Biochemist: The target is a PilZ domain-containing protein.

Target sequence: MSEDSRTEQRRRTLKGGKIVFNDGFSTFDCTIRNLSEGGAKLLVASPVGIPKRFRLALDDGRSFDCETAWLGDGEIGVKFVTSD

Starting binder sequence: QSLVDFMAENIDKVAEIFEALLEEAGIKAKYARIHAKDLENIVRKGRRKGASEERVFQVIYNVVRNLLGGRDKKRAERVVRRFERLVRRLRSQ

Structural biologist: Every structure and change in binding discussed here is a computational prediction, not an experimental observation.

Biochemist: What happens with Arg55→Asn in the binder's third helix?

Structural biologist: That mutant comes out far behind in the prediction. Arg55 forms a salt bridge with Asp23 in a target loop, and with asparagine there is no reliable model of the complex. The shorter, neutral side chain presumably cannot replace that charge pairing. The starting sequence remains the working design.

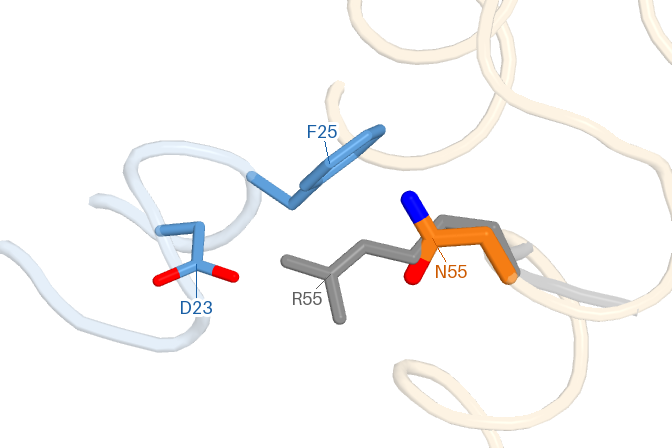
Arg55→Asn laid onto the earlier design's pose near Asp23 and Phe25, with the old side chain gray, the new one orange and target residues blue. In every panel, a dashed line is a polar contact in that particular model; a bond that most other predictions lack is treated as absent in the text.

Biochemist: And Asn66→Asp, further along that helix?

Structural biologist: It comes out ahead in the prediction and becomes the working design. Asn66 lies against the target's Gly49 and Pro51, while aspartate here touches just Gly49. Meanwhile the binder's His35 gives up packing against target Ser46 and gains a hydrogen bond to the backbone of target Val48. Aspartate adds charge with little change in shape, so the benefit may come from electrostatics or that neighboring adjustment.

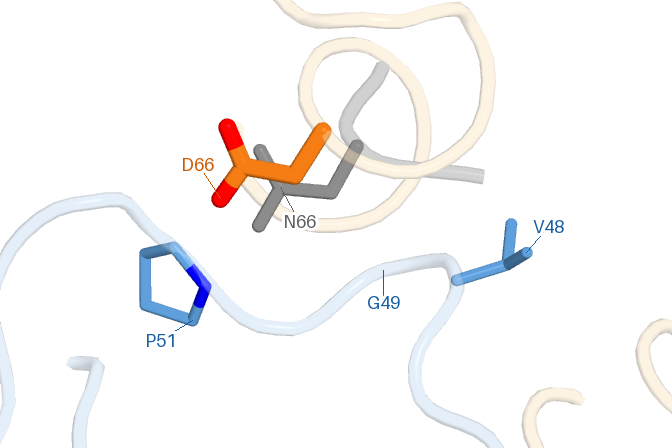
Asn66→Asp with the target's Val48, Gly49 and Pro51.

Biochemist: How does Asn41→Tyr fare, in the second helix?

Structural biologist: The prediction puts it far behind, so asparagine stays. Asn41 only grazes the target's Phe25, and the tyrosine mutant has no dependable placement on the target. A large ring may crowd this edge of the interface, though there are no new contacts to confirm that.

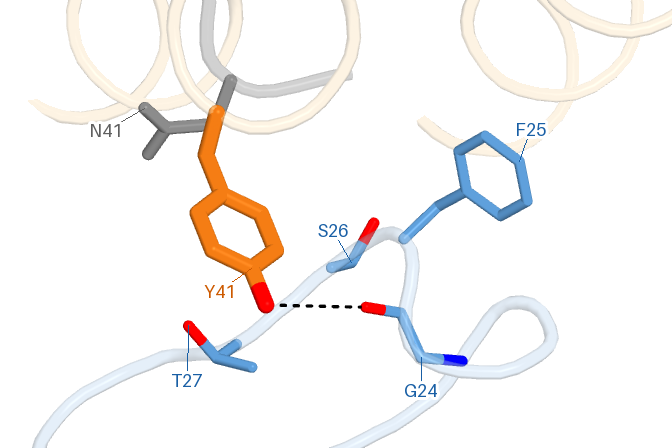
Asn41→Tyr with the target's Gly24, Phe25, Ser26 and Thr27.

Biochemist: What about Leu67→Phe in the third helix?

Structural biologist: This one falls far behind in the prediction and is dropped. Leu67 rests on Val48 and Gly49 in a target loop, whereas phenylalanine leaves the binding arrangement uncertain. Both are hydrophobic, so I suspect shape: a rigid ring may not fit where branched leucine does.

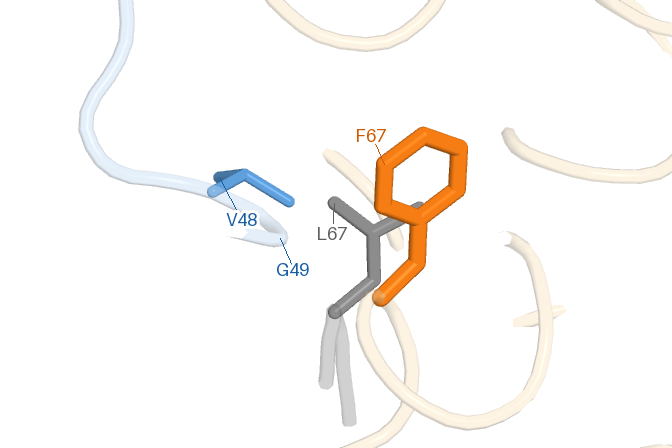
Leu67→Phe with the target's Val48 and Gly49.

Biochemist: Suppose we take Asp66→Val.

Structural biologist: It lands far behind in the prediction, and we keep aspartate. Valine still touches target Gly49. Elsewhere, binder Tyr31 and His35 gain packing on the target's Pro47 and Ser46, respectively, while binder Ile34 loses target Phe28. Those shifts hardly explain so large a drop. The position may prefer a polar residue, and valine's branching near the backbone also suits helices poorly.

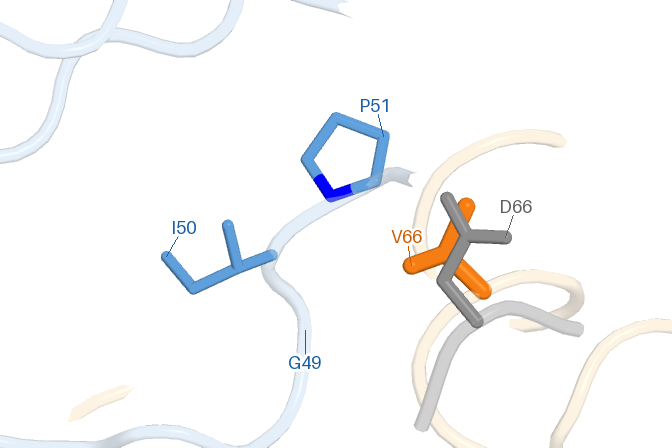
Asp66→Val with the target's Gly49, Ile50 and Pro51.

Biochemist: What does Val59→Ile do, also in the third helix?

Structural biologist: The mutant moves ahead in the prediction, and Ile59 joins Asp66 in the working design. Both side chains sit against the target's Asn22 and Phe25. With the partners unchanged, my inference is that isoleucine's extra carbon fills the space beside them more snugly.

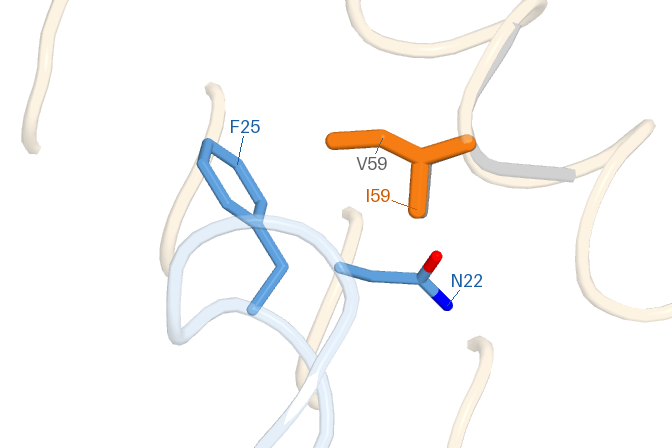
Val59→Ile with the target's Asn22 and Phe25.

Biochemist: And Asp38→Ser, in the second helix?

Structural biologist: It comes out about level in the prediction, so aspartate stays for now. Asp38 hydrogen-bonds to Ser26 and packs against both Ser26 and Phe28, on a target strand. Serine retains only Phe28, while binder Lys45 gains packing on target Gly24. Apparently aspartate's charge and hydrogen bond bring little net benefit, perhaps because partly burying a carboxylate costs what the bond repays.

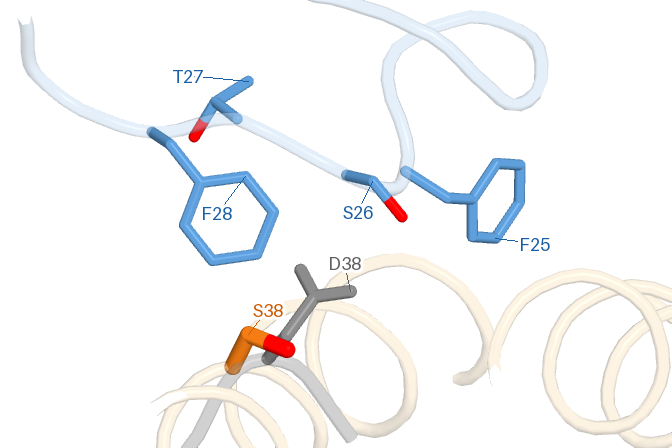
Asp38→Ser with the target's Phe25, Ser26, Thr27 and Phe28.

Biochemist: Where does Gly46→Ser in the same helix end up?

Structural biologist: Far behind in the prediction, so it is set aside. The binder's Gly46 just brushes target Phe25, and with serine the model cannot settle on a complex. Having no side chain may be what lets the helix approach that ring, in which case even a small addition would intrude.

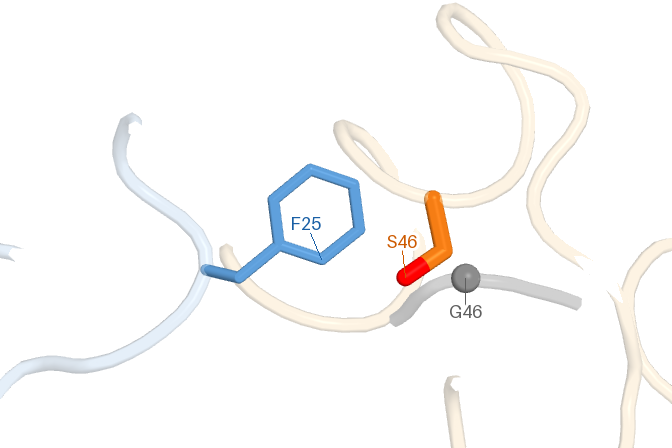
Gly46→Ser with the target's Phe25.

Biochemist: How about Ile34→Leu, earlier in that helix?

Structural biologist: The prediction places it behind, and isoleucine is retained. Ile34 touches the target's Phe28, Ala45 and Ser46, while leucine keeps Ala45 and Ser46 but misses Phe28. The two are the same size, so the position of the branch probably determines how well they fit between the strand and loop.

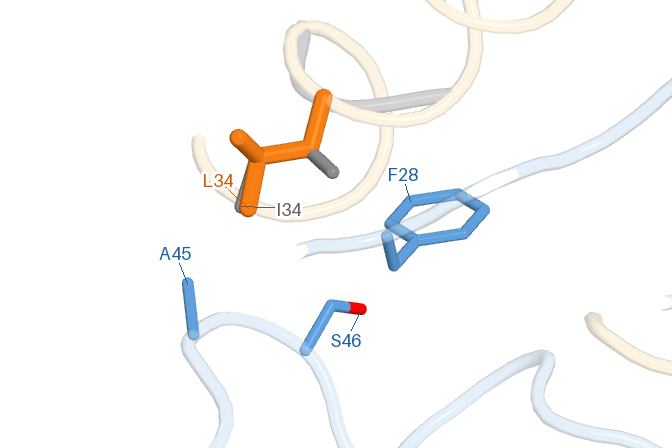
Ile34→Leu with the target's Phe28, Ala45 and Ser46.

Biochemist: What is the result for Leu67→Tyr?

Structural biologist: It comes out far behind in the prediction, leaving leucine in place. Instead of leucine's fit against target Val48 and Gly49, we get no trustworthy docking. With phenylalanine faring similarly, the ring looks a likelier culprit than tyrosine's hydroxyl.

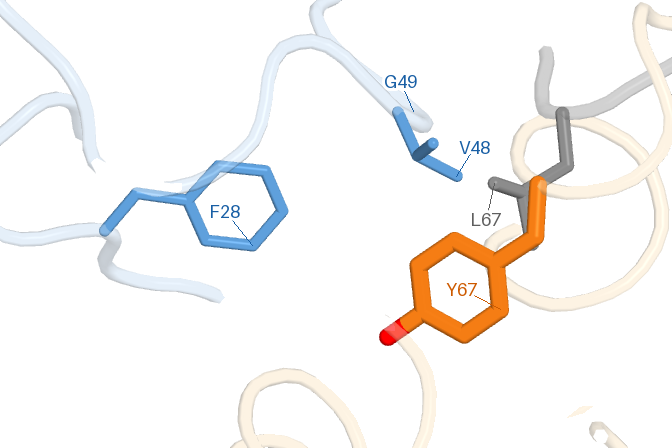
Leu67→Tyr with the target's Phe28, Val48 and Gly49.

Biochemist: And Asn41→Phe?

Structural biologist: This mutant trails far behind in the prediction and is not kept. Asparagine's glancing contact with target Phe25 gives way to an unresolved binding mode, as with tyrosine. A nearby aromatic on the target is apparently no guarantee that another ring will find room to stack.

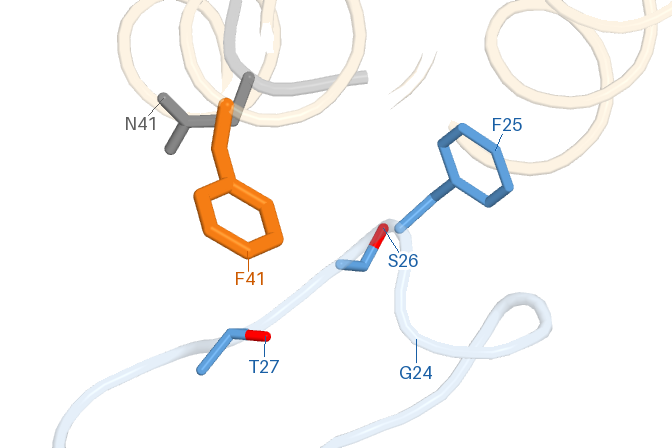
Asn41→Phe with the target's Gly24, Phe25, Ser26 and Thr27.

Biochemist: What comes of Tyr31→His in the second helix?

Structural biologist: It slips behind in the prediction by a clear margin, so tyrosine stays. Tyr31 lies against the target's Ser46 and Val48. Histidine keeps Val48 and hydrogen-bonds to Ser46, and binder Lys30 gains a hydrogen bond to the backbone of target Ala45. However, Ser46 loses its packing with binder Ile34 and its hydrogen bond with binder His35. The new bonds seem not to repay those losses and the smaller ring.

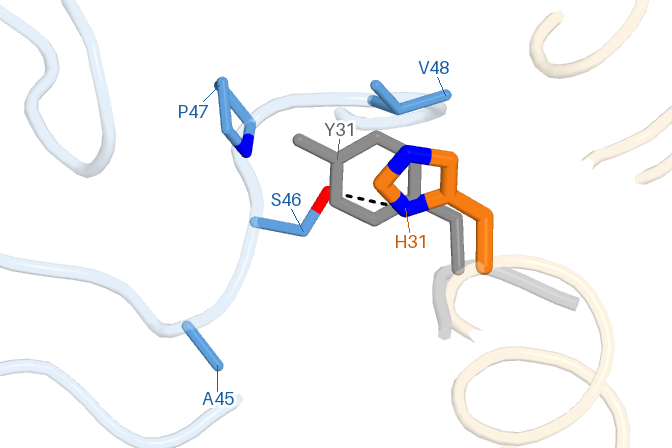
Tyr31→His with the target's Ala45, Ser46, Pro47 and Val48.

Biochemist: How does Arg55→Leu compare?

Structural biologist: Its predicted standing is far behind, and arginine remains. Leucine reaches target Phe25 but gives up the salt bridge to Asp23. Binder Asp66, which touches target Pro51 in the current working design, also loses that contact. Neither a polar nor a hydrophobic neutral replacement does the job, which suggests that the long, positive side chain matters.

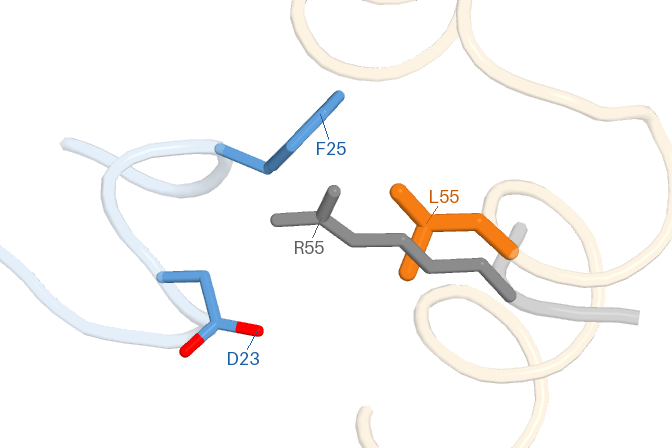
Arg55→Leu with the target's Asp23 and Phe25.

Biochemist: What about Ile42→Trp in the second helix?

Structural biologist: In the prediction it finishes far behind, so we stay with isoleucine. Ile42 nestles against target Phe25, and the tryptophan mutant yields no credible bound structure. Its double ring is probably too bulky for a spot so close to the binder's other residues around Phe25.

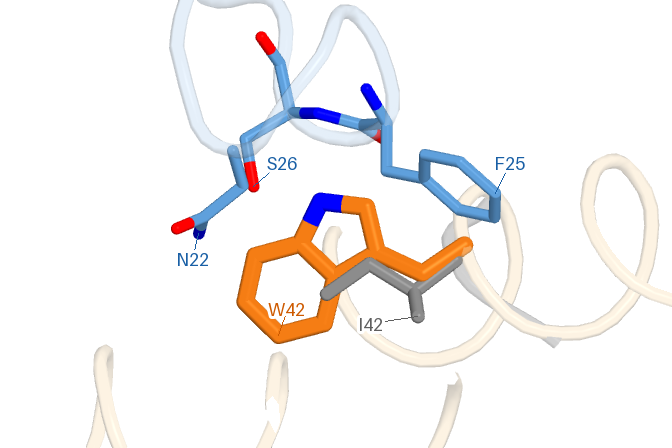
Ile42→Trp laid onto the earlier design's pose near the target's Asn22, Phe25 and Ser26.

Biochemist: And if we take Asp38→His?

Structural biologist: That comes out ahead in the prediction, and His38 enters the working design. Histidine preserves aspartate's hydrogen bond to target Ser26 and its packing on Ser26 and Phe28, and it also reaches Phe21. Binder Ile34 loses its contact with Phe28, evidently a tolerable loss here. Since serine was only level, removing the negative charge is unlikely to be the whole explanation. A polar ring plausibly suits both the hydroxyl and the aromatic neighbors.

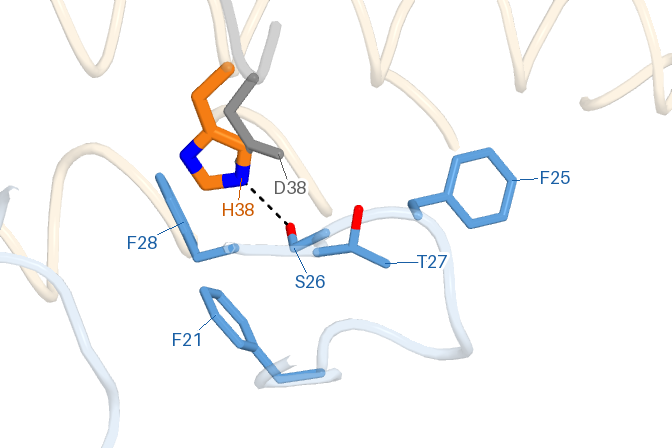
Asp38→His with the target's Phe21, Phe25, Ser26, Thr27 and Phe28.

Biochemist: What is the effect of Lys49→Leu, late in the second helix?

Structural biologist: The two run about even in the prediction, and lysine is kept. Either side chain leans on target Phe25. Lysine probably contributes through its hydrocarbon stretch, which leucine can mimic, and its charge seems dispensable.

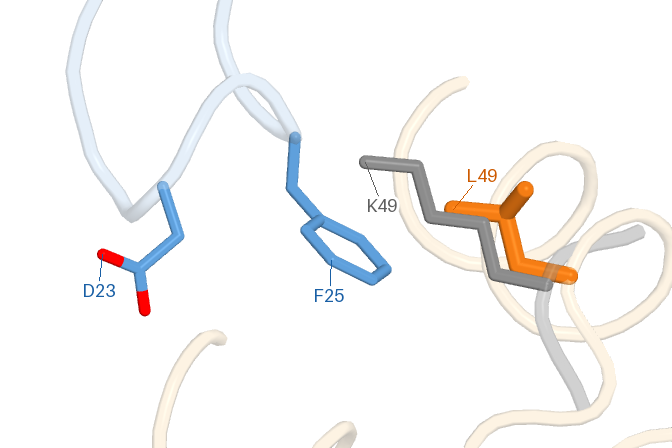
Lys49→Leu with the target's Asp23 and Phe25.

Biochemist: And Ile42→Leu?

Structural biologist: It is neither ahead nor behind to any real degree in the prediction, so the working design is unchanged. Leucine contacts target Phe25 just as isoleucine does. Taken with tryptophan, this suggests that size matters more than branching here, unlike at binder position 34.

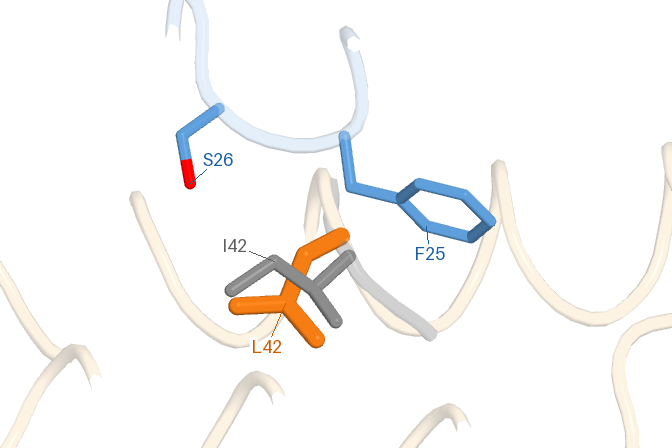
Ile42→Leu with the target's Phe25 and Ser26.

Biochemist: Where does His38→Arg come out?

Structural biologist: Far behind in the prediction, and histidine stays. His38 fits against the target's Phe21, Ser26 and Phe28 and hydrogen-bonds to Ser26, but arginine leaves no convincing complex to inspect. Aspartate, serine and histidine are all fairly compact, so arginine may be too long, or its positive charge may be hard to bury.

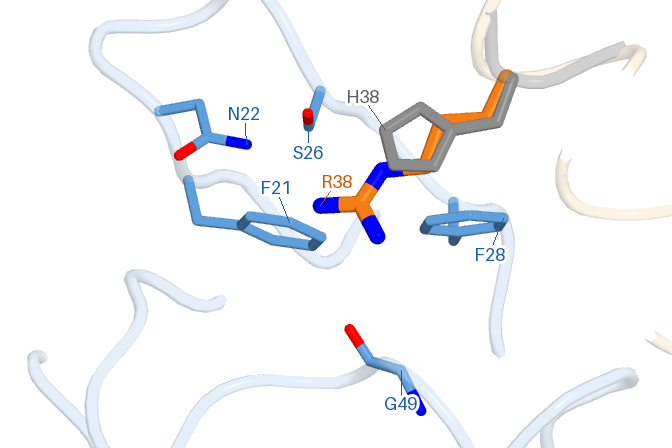
His38→Arg laid onto the earlier design's pose near the target's Phe21, Asn22, Ser26, Phe28 and Gly49.

Biochemist: What does Lys45→Ala in the second helix give?

Structural biologist: A mutant that comes out far behind in the prediction, so lysine is retained. Lys45 hydrogen-bonds to the backbone of target Gly24 and lies along Phe25. Alanine keeps only the Phe25 contact. Further away, binder Tyr31 loses target Ser46, and binder Ile34 loses target Ala45 and Ser46. That suggests the lysine helps seat the whole helix.

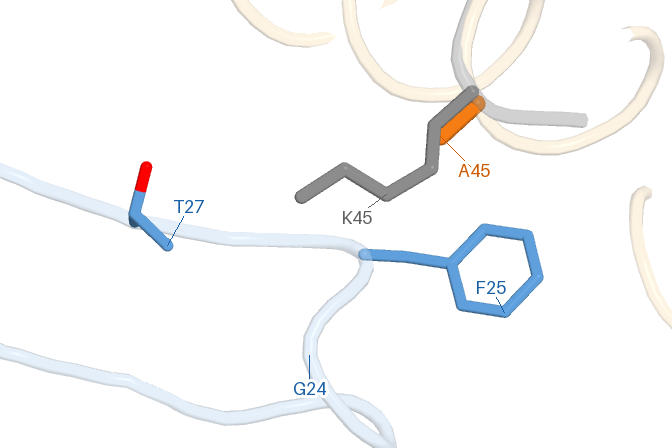
Lys45→Ala with the target's Gly24, Phe25 and Thr27.

Biochemist: Which design is best overall?

Structural biologist: The one combining Asn66→Asp, Val59→Ile and Asp38→His. It comes out far ahead of the starting binder in the prediction, with a confidently modelled interface.

Final binder sequence: QSLVDFMAENIDKVAEIFEALLEEAGIKAKYARIHAKHLENIVRKGRRKGASEERVFQIIYNVVRDLLGGRDKKRAERVVRRFERLVRRLRSQ

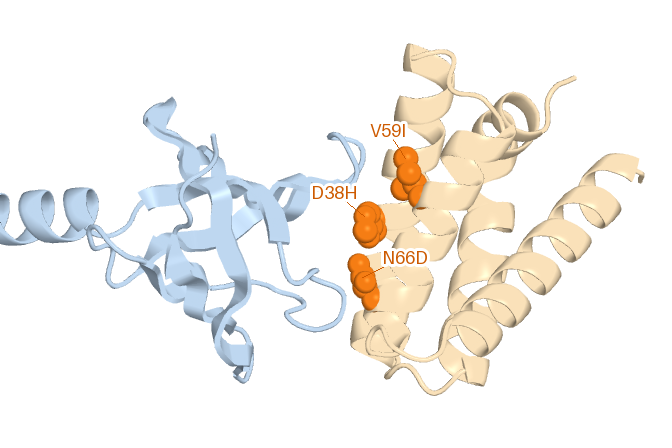
The whole final complex, with the target pale blue, the binder pale orange and the side chains that differ from the start as orange spheres.

Biochemist: So what does this target want from a binder?

Structural biologist: The predictions favor close, moderately sized packing around the target's Phe25. That means isoleucine or leucine at binder position 42, isoleucine over valine at 59, and glycine at 46, while either lysine or leucine serves at 49. They also favor long, positive side chains holding the same loop: Arg55 paired with target Asp23, and Lys45 bonded to the Gly24 backbone. Binder Asn62 hydrogen-bonds to target Asn22, though no mutant tests its importance.

Against the target's Phe21, Ser26 and Phe28, the preferred residue at binder position 38 is histidine, a compact ring that can hydrogen-bond. Along the target loop from Ala45 to Pro51, the predictions favor the binder's Tyr31, Ile34 and Leu67 for packing, with aspartate at 66. Binder His35, also never varied, supplies hydrogen bonds to that loop.

They disfavor aromatic rings at binder positions 41 and 67, tryptophan at 42, arginine at 38, valine at 66 and even serine at 46, as well as stripping away Arg55 or Lys45. Histidine at 31 and leucine at 34 carry smaller predicted costs. On the whole, they favor modest refinements of fit that leave the polar anchors intact.